Biochemist: The target is a protein adenylyltransferase, and the binder is a 63-residue minibinder.

Target sequence: MKNVEDIEKIIEKEKEELLREYKIKNIGIFGSYAKNTAKEKSDIDLIVEFEEPVSLLGVIKAENYLTELLGIRVDLVPKEDIRKELKETILKEVIYI

Starting binder: PTEKEIERARLFPEVVSKVSRRAPGFNPEYRERFYNIIVVSDFSDEEVTRKTTAVYRELLAAQ

The predicted pose of the binder on its target:
């Protein structure tokens, strides 16, 4: 099972493509992987900020790309989609790449 | 069908899955609206972005 450092290194190498092809200007890890409580079948929770508006289709394409890249199911969450009540908690735990 | 049309049809079930997990008010009427925008209509990528965002925001606000 990949740990958070392994995931960071893999994503860091691909930041140029994430920006160019998927419009992702900022990306971070949160949830179970960031808290080191992930199990073998845990999804990786990633928070993203886009440099321009992206459709649900665009989010899904980026999510699929990251899932293939990492070999682990990714749940990609745009920062603007996070419920207000959860935002502070999530942002405190985020490991930005 | 064009490559764009094929890709949109392939991605649509994934859109439904993601929206249904995030929006408890999701129902067959909203599914049909997304389907019409993404699959049936020949909208540009910019128009699909604008229209699906509007429907999604409406859905989230309804709860």
């Amino acid at each position: 099972m990949k740990n958070v450092e392994d995931i960071e290194k893999i994503i860091e190498k691909e930041k140029e493509e994430l920006l160019r092809e998927y419009k992702i200007k900022n990306i971070g890890i949160f949830g179970s992987y960031a808290k080191n409580t992930a199990k073998e079948k845990s999804d990786i929770d990633l928070i993203v900020e886009f440099e321009e508006p992206v459709s649900l289709l665009g989010v899904i394409k980026a999510e699929n790309y990251l899932t293939e890249l990492l070999g682990i199911r990714v749940d990609l969450v745009p920062k603007e989609d996070i419920r207000k009540e959860l935002k502070e908690t999530i942002l405190k735990e985020v490991i930005y790449i | 069908p064009t490559e764009k049309e094929i890709e949109r049809a392939r991605l649509f079930p994934e859109v439904v899955s993601k929206v249904s997990r995030r929006a408890p008010g999701f129902n067959p009427e909203y599914r049909e609206r997304f389907y019409n925008i993404i699959v049936v209509s020949d909208f540009s990528d910019e128009e699909v972005t604008r229209k699906t965002t509007a429907v999604y925001r409406e859905l989230l606000a309804a709860q």

How does this design sit on the target?

Structural biologist: Every structure and binding effect I describe is a computed prediction, not a measurement. The binder's three helices cover a hydrophobic patch formed by target Leu56, Leu57, Val59 and Ile60. Binder Val15, Phe34 and Tyr56 surround target Leu56, while binder Leu11 and Ile38 meet target Leu57. Beside the patch, binder Lys18 forms salt bridges with target Glu63 and Asp75, and binder Arg22 also pairs with that aspartate.

Biochemist: Each variant is compared with the parent sequence, meaning the best design so far. What does K51E do?

Structural biologist: Computed binding goes up sharply, and this becomes the parent sequence. Neither side chain at this helix 3 position holds a contact with the target, so the effect seems indirect. On helix 1, binder Arg21 gains salt bridges to target Glu63 and Asp75, while binder Glu7 and Leu11 let go of target Lys61.

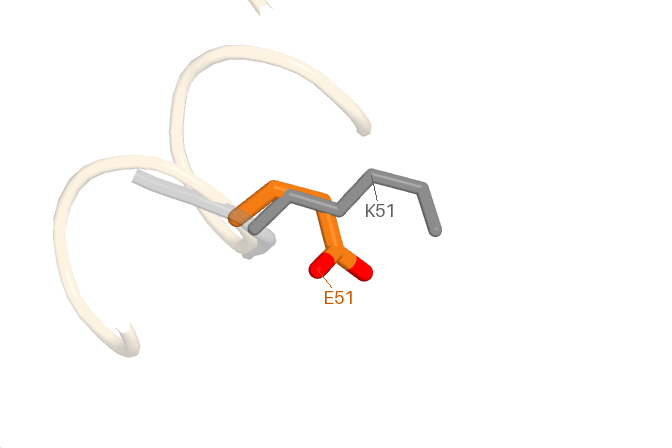
K51E is shown with the old binder laid onto the new pose, the old side chain gray and the new one orange; target residues, blue in close-ups, are too distant to appear. Each close-up shows one of several predicted models, with close polar atoms joined by dashes; the text goes by what most predictions agree on, which may be fewer bonds.

Biochemist: What about Y56L?

Structural biologist: The modelled interface deteriorates badly. In the parent sequence, Tyr56 on helix 3 rests against target Leu56 and hydrogen-bonds to target Asp81. Leucine keeps the hydrophobic contact but cannot make that bond, suggesting that the ring, its hydroxyl or both matter.

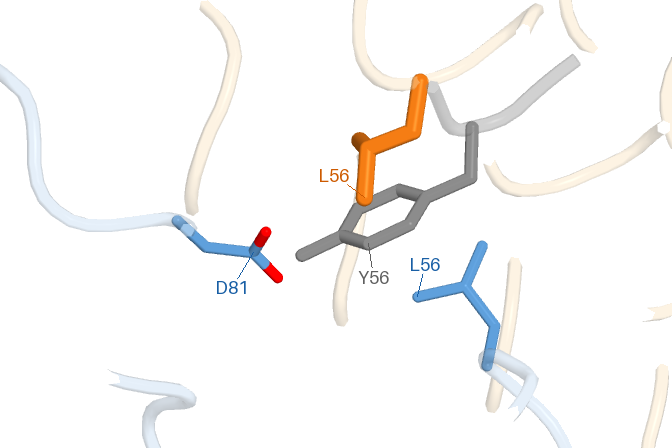
Y56L is shown with target Leu56 and Asp81.

Biochemist: And T53Y/R57F, on the same helix?

Structural biologist: The pair is predicted to be very harmful. Binder Thr53 touches target Ser55 and hydrogen-bonds to the backbone of target Leu56, whereas tyrosine lies against target Pro53. Binder Arg57 bonds to the backbone of target Val54 and pairs with target Asp81, whereas phenylalanine finds no lasting partner. Either loss could be responsible.

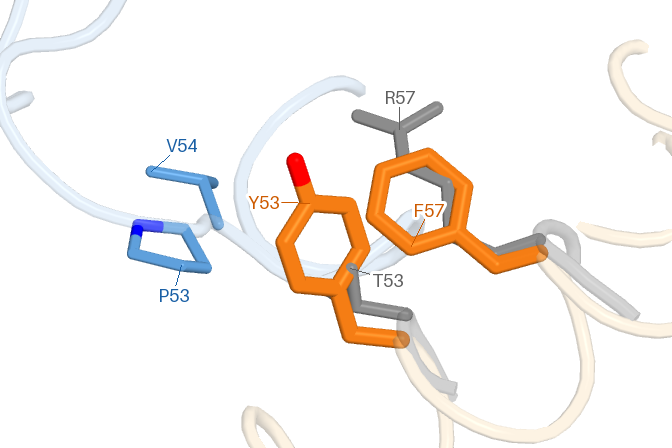
T53Y/R57F is shown near target Pro53 and Val54, with the old binder laid onto the new pose.

Biochemist: What happens with E51A?

Structural biologist: It is predicted to be harmless, with no gain, so Glu51 stays. Alanine also makes no stable target contact, though binder Arg22 loses its salt bridge to target Asp75. The earlier benefit may therefore owe more to removing lysine than to adding an acid.

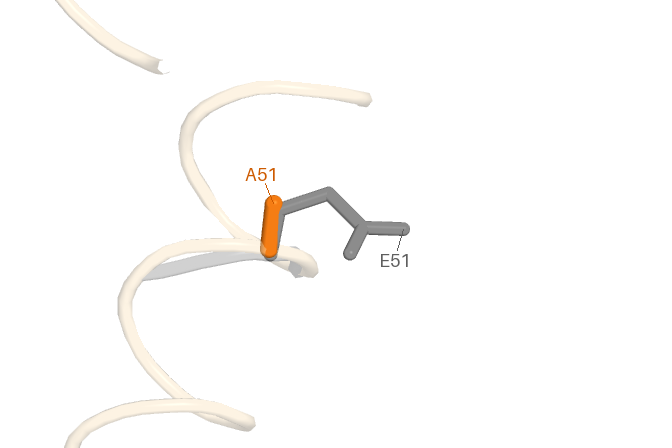
E51A is shown with no target residue near enough to draw.

Biochemist: How does L11Y/T52F fare?

Structural biologist: Computed binding goes down steeply. At binder position 11, tyrosine keeps leucine's contact with target Leu57 and adds target Lys61. Binder Thr52 only grazes target Leu56 and Leu57, while phenylalanine presses against the former. The binder shifts, and its Arg21 loses target Asp75, so the added bulk may displace useful contacts.

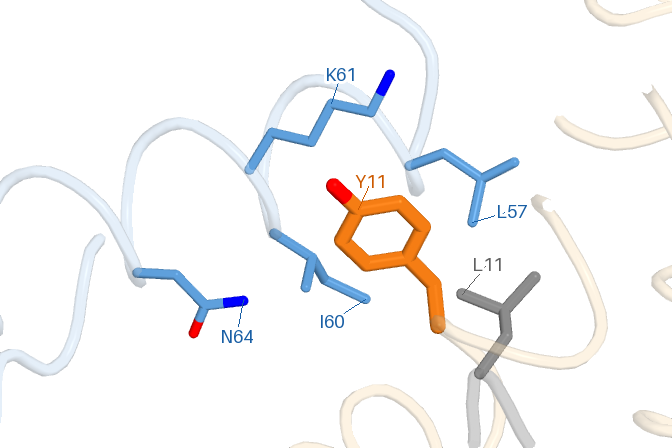
L11Y is shown with target Leu57, Ile60, Lys61 and Asn64.

Biochemist: What does R57K do?

Structural biologist: Computed binding is essentially unchanged, and the parent sequence keeps Arg57. Lysine gives up the hydrogen bond to the backbone of target Val54 but forms salt bridges with target Glu80 and Asp81. A positive charge near these acids may matter more than which residue supplies it.

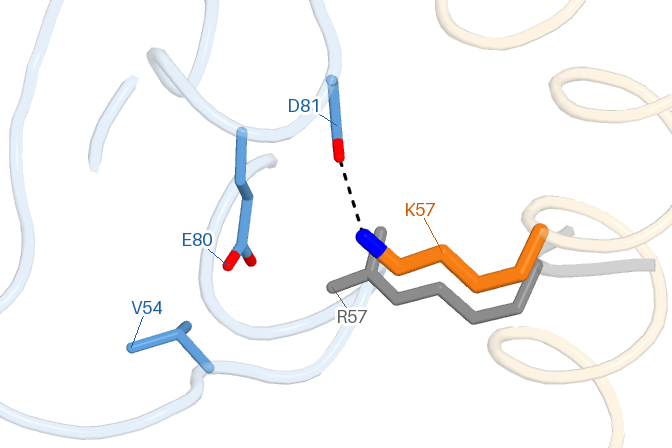
R57K is shown with target Val54, Glu80 and Asp81.

Biochemist: And T52V/Y56V?

Structural biologist: This variant is computed to be strongly unfavorable. It cannot be placed reliably on the target, so its contacts are unknown. Valine lacks the reach and hydroxyl that let binder Tyr56 span target Leu56 and Asp81, a plausible cost, although replacing the lightly engaged binder Thr52 may contribute.

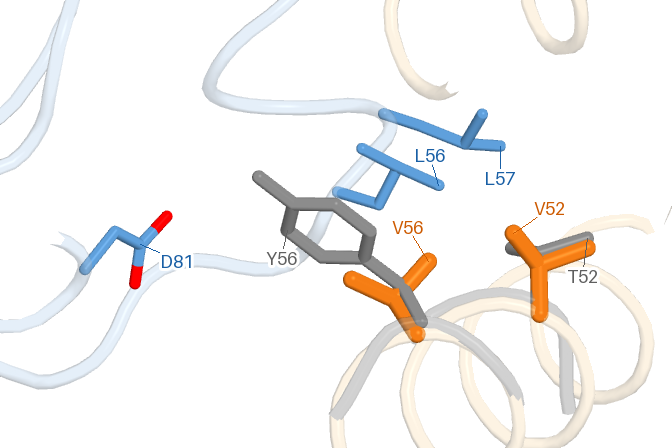
T52V/Y56V is laid onto the earlier design's pose, beside target Leu56, Leu57 and Asp81.

Biochemist: What about T53I?

Structural biologist: The modelled interface deteriorates greatly. Isoleucine is branched like threonine but has no hydroxyl. It loses the contact with target Ser55 and the bond to the backbone of target Leu56, and only brushes target Pro53 and Val54. I infer that this position needs a compact hydrogen-bonding side chain.

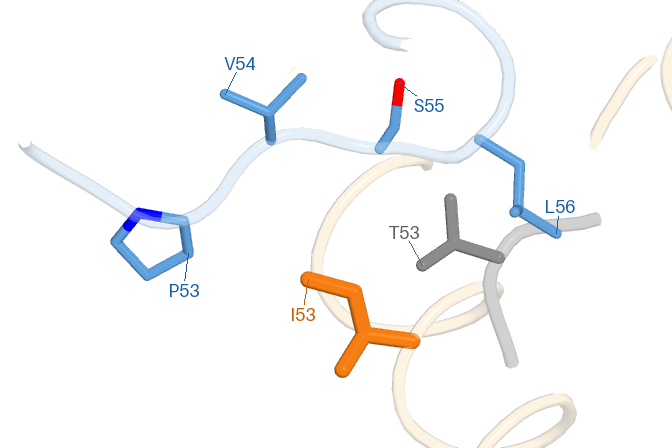
T53I is shown with target Pro53, Val54, Ser55 and Leu56.

Biochemist: How does R22Y/R57G come out?

Structural biologist: It is predicted to be highly harmful. Binder Arg22 and Arg57 pair with target Asp75 and Asp81, respectively, and those salt bridges vanish. Tyrosine leans on target Asp81, glycine holds nothing, and the binder moves. Glycine may also weaken helix 3, but the effects of the mutations cannot be separated.

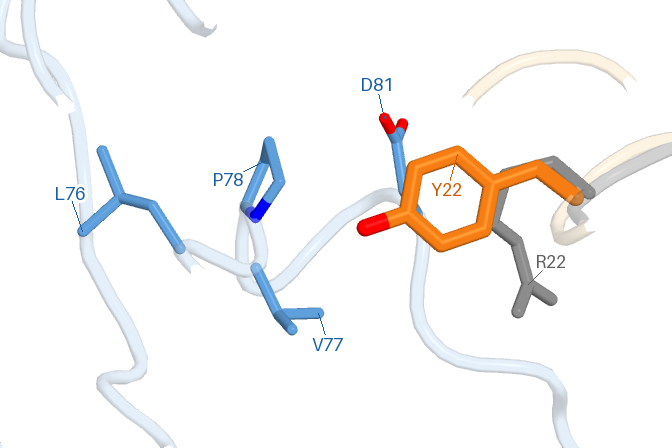
R22Y is shown with target Leu76, Val77, Pro78 and Asp81, the old binder laid onto the new pose.

Biochemist: What happens with K18A/T53Y?

Structural biologist: Computed binding goes far down, and no dependable pose emerges. Binder Lys18 lies along target Ile60, pairs with target Glu63 and Asp75, and bonds to the backbone of target Leu76. Alanine is too short and nonpolar for that job, but binder Thr53 is also replaced, so neither mutation takes the blame alone.

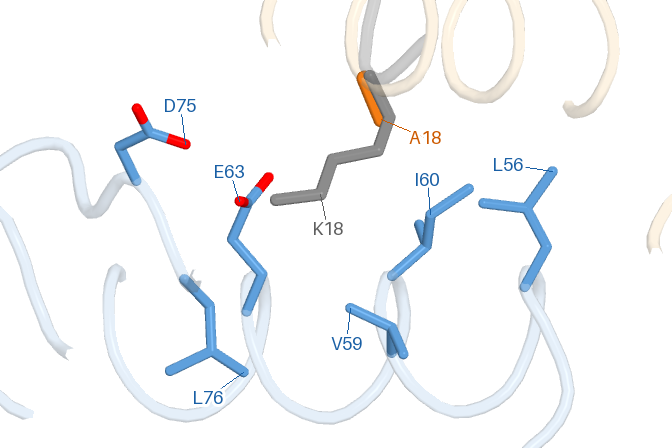
K18A is laid onto the earlier design's pose, among target Leu56, Val59, Ile60, Glu63, Asp75 and Leu76.

Biochemist: And T52E?

Structural biologist: It is computed to be unfavorable. Where threonine makes only glancing contact, glutamate meets target Ser55 and Leu56 and hydrogen-bonds to the backbone of target Leu56 and Leu57. However, the binder repositions, its Val15 leaving target Ile60 and its Arg21 leaving target Glu63. The new bonds may not repay those losses or the cost of stripping water from a carboxylate.

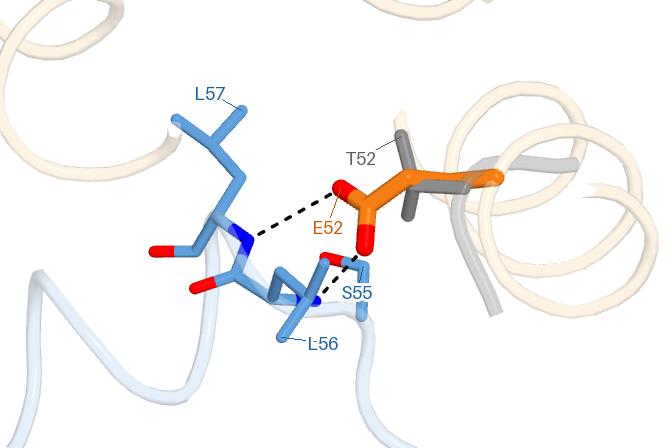
T52E is shown with target Ser55, Leu56 and Leu57, the old binder laid onto the new pose.

Biochemist: What does Y56N do?

Structural biologist: The modelled interface deteriorates severely. Asparagine still touches target Leu56 but, though polar, makes no bond to target Asp81. Together with the leucine variant, this suggests that tyrosine suits the site by combining a broad hydrophobic face with a far-reaching hydroxyl.

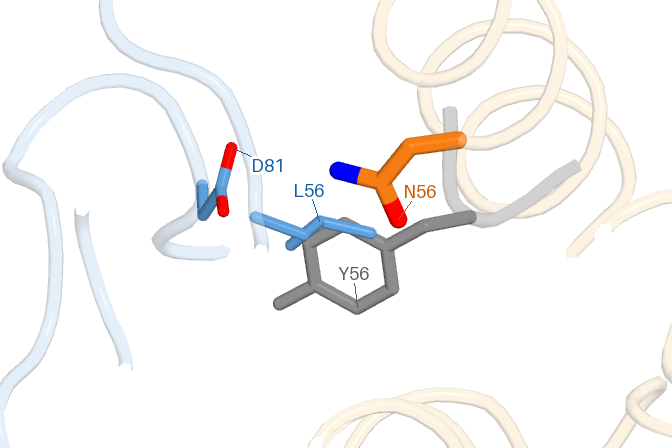
Y56N is shown with target Leu56 and Asp81.

Biochemist: How about R22Q/F43Y?

Structural biologist: The pair is predicted to be helpful, and both mutations join K51E in the parent sequence. Binder Gln22 keeps arginine's contact with target Val77 but drops the salt bridge to target Asp75, which thus appears dispensable. Binder position 43, in a loop, has no persistent target contact before or after. The contacts do not explain the gain.

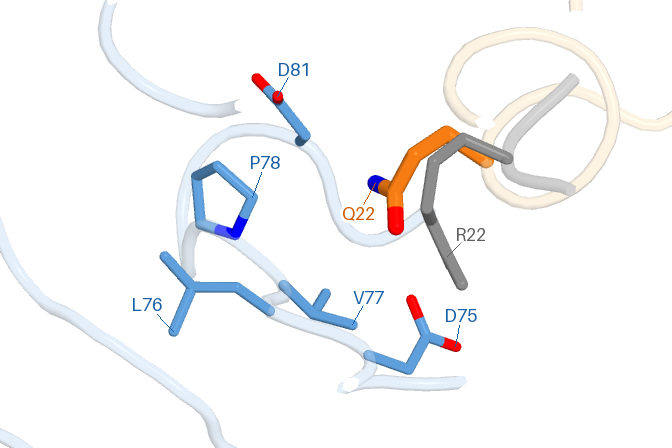
R22Q is shown with target Asp75, Leu76, Val77, Pro78 and Asp81.

Biochemist: What happens with F34L/V48A?

Structural biologist: Computed binding goes down a long way. Binder Phe34 on helix 2 skims target Leu56, and binder Val48 on helix 3 skims target Leu57. Neither smaller replacement stays in touch, and binder Val19 also loses target Leu56. The larger residues may brace the helices that present the binding face.

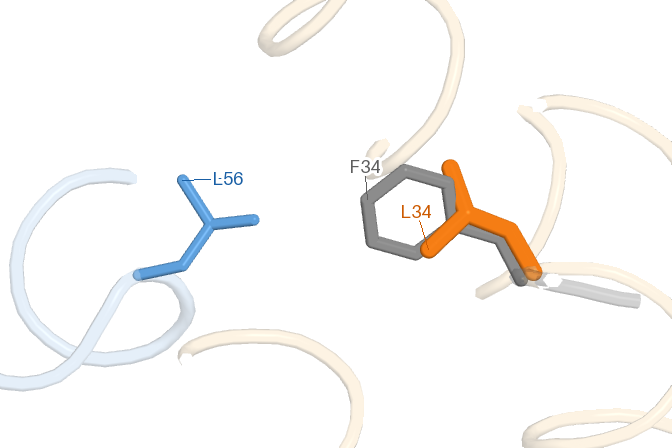
F34L is shown with target Leu56.

Biochemist: And K18Y/V19L?

Structural biologist: That variant is computed to be unfavorable. Binder Tyr18 gives up lysine's salt bridges, keeps the bond to the backbone of target Leu76, and adds contacts with target Leu56 and Val59. Binder Leu19 meets target Leu56, as valine does. Either the lost charge or crowding around that target leucine could be the cost.

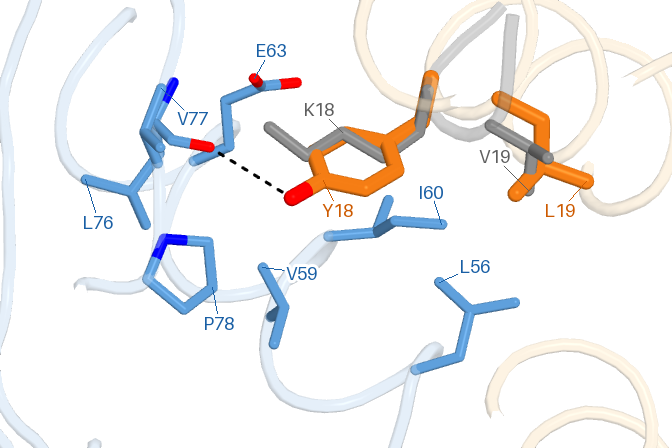
K18Y/V19L is shown with target Leu56, Val59, Ile60, Glu63 and Leu76 through Pro78.

Biochemist: What does A23F do?

Structural biologist: It is predicted to be very harmful. Neither residue at this binder loop position engages the target consistently. Elsewhere, binder Arg57 loses its bond to the backbone of target Val54, and binder Phe34 gains contact with target Leu56. The ring might disturb the loop, but the contacts offer no clear explanation.

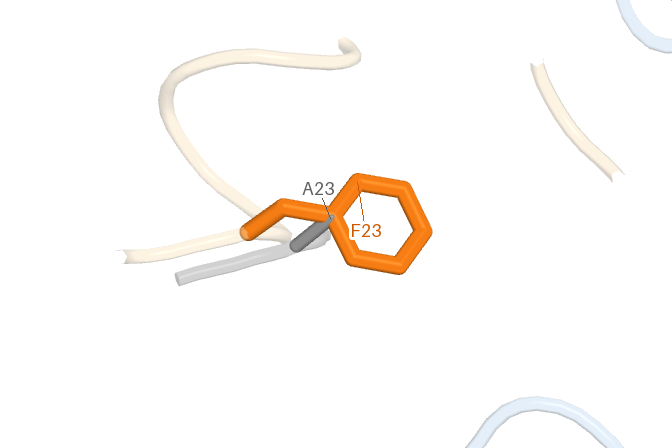
A23F is shown with no target residue within drawing distance.

Biochemist: How does K18Y/T53N fare?

Structural biologist: The modelled interface improves, and both mutations enter the parent sequence. Binder Tyr18 again trades salt bridges for a broad fit across target Leu56, Val59, Ile60 and Glu63, still bonding to the backbone of target Leu76. Binder Asn53 preserves threonine's contact with target Ser55 and its bond to the backbone of target Leu56. Target Asp81 gains a salt bridge with binder Arg57 and loses its bond to binder Tyr56. Since K18Y fares differently alongside V19L, the accompanying mutation seems to matter, but no variant isolates either change.

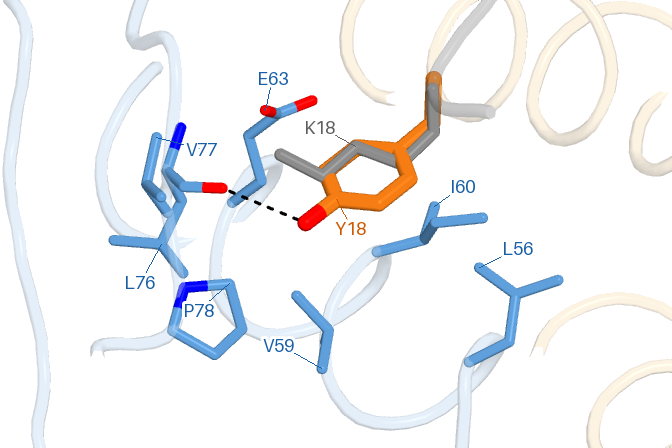
K18Y is shown with target Leu56, Val59, Ile60, Glu63 and Leu76 through Pro78.

Biochemist: What about R21Y/T49Y?

Structural biologist: Computed binding goes down heavily, leaving no trustworthy pose. Binder Arg21 bridges target Glu63 and Asp75, despite the like charge of target Arg73 nearby, while binder Thr49 lightly touches target Ser55 and Leu57. Lost charge at the first position or added bulk at the second could account for it.

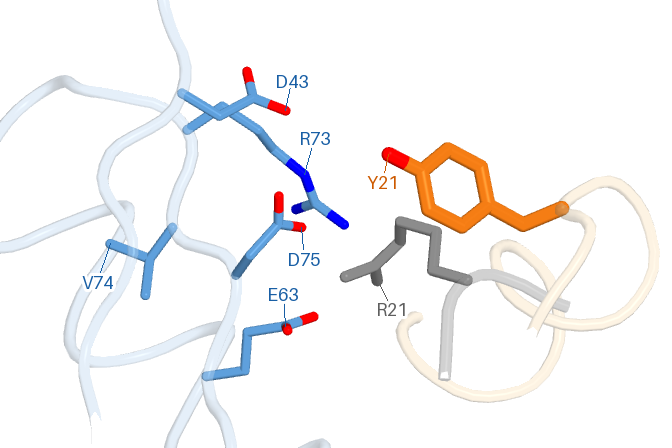
R21Y is laid onto the earlier design's pose, near target Asp43, Glu63, Arg73, Val74 and Asp75.

Biochemist: And R21F?

Structural biologist: It is computed to be strongly unfavorable, again without a reliable placement. Phenylalanine cannot form arginine's salt bridges with target Glu63 and Asp75. With binder Lys18 and Arg22 already replaced, Arg21 is probably the remaining counter-charge for these acids.

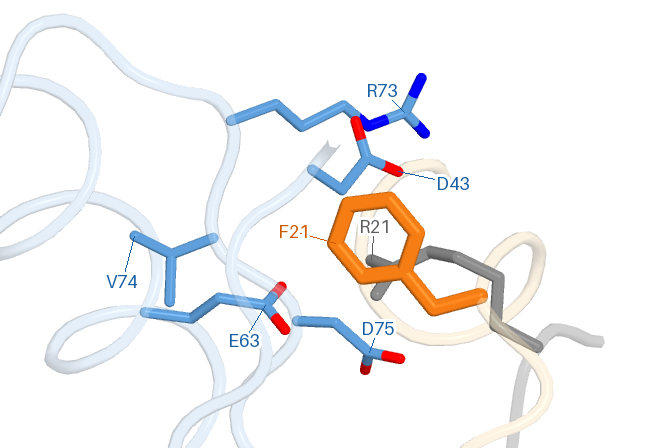
R21F is shown with target Asp43, Glu63, Arg73, Val74 and Asp75.

Biochemist: Which design is best overall?

Structural biologist: The one carrying K18Y/R22Q/F43Y/K51E/T53N. Its computed binding is far above that of the starting design, and its interface is modelled with confidence.

Final binder: PTEKEIERARLFPEVVSYVSRQAPGFNPEYRERFYNIIVVSDYSDEEVTRETNAVYRELLAAQ

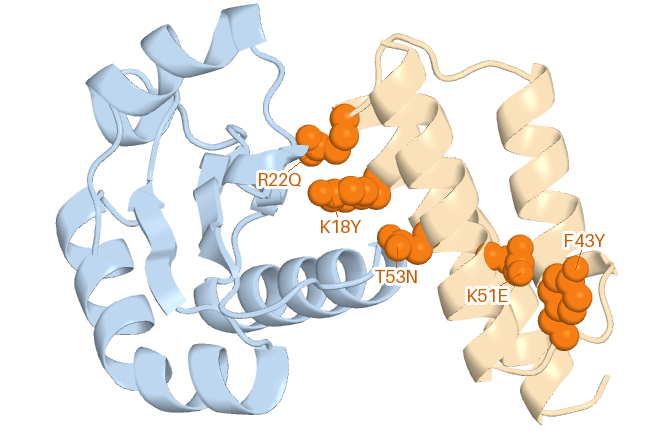
The whole final complex is shown with the target pale blue, the binder pale orange and the side chains that differ from the start as orange spheres.

Biochemist: So what does this target want from a binder?

Structural biologist: The predictions favor a hydrophobic center with polar anchors around it. Binder Tyr18, Val19, Phe34 and Tyr56 enclose target Leu56, while binder Leu11 and Val15 cover target Leu57 and Ile60. Binder position 56 does best with tyrosine among the residues tried. The target's backbone offers hydrogen bonds at Leu76, for a long donor such as tyrosine or lysine at binder position 18, and at Leu56, for a compact asparagine or threonine at binder position 53.

They also favor well-placed positive charge: arginine at binder position 21 facing target Glu63 and Asp75, and arginine or lysine at binder position 57 facing target Asp81. At binder position 51, off the interface, glutamate or alanine is preferred to lysine.

They argue against hydrophobic replacements at binder positions 21 and 53, smaller residues at 56, glutamate at 52, phenylalanine at 23, and shrinking 34 and 48 together. Extra contacts are not enough in themselves, since computed binding goes down in the variants that gain them while shifting the binder's pose.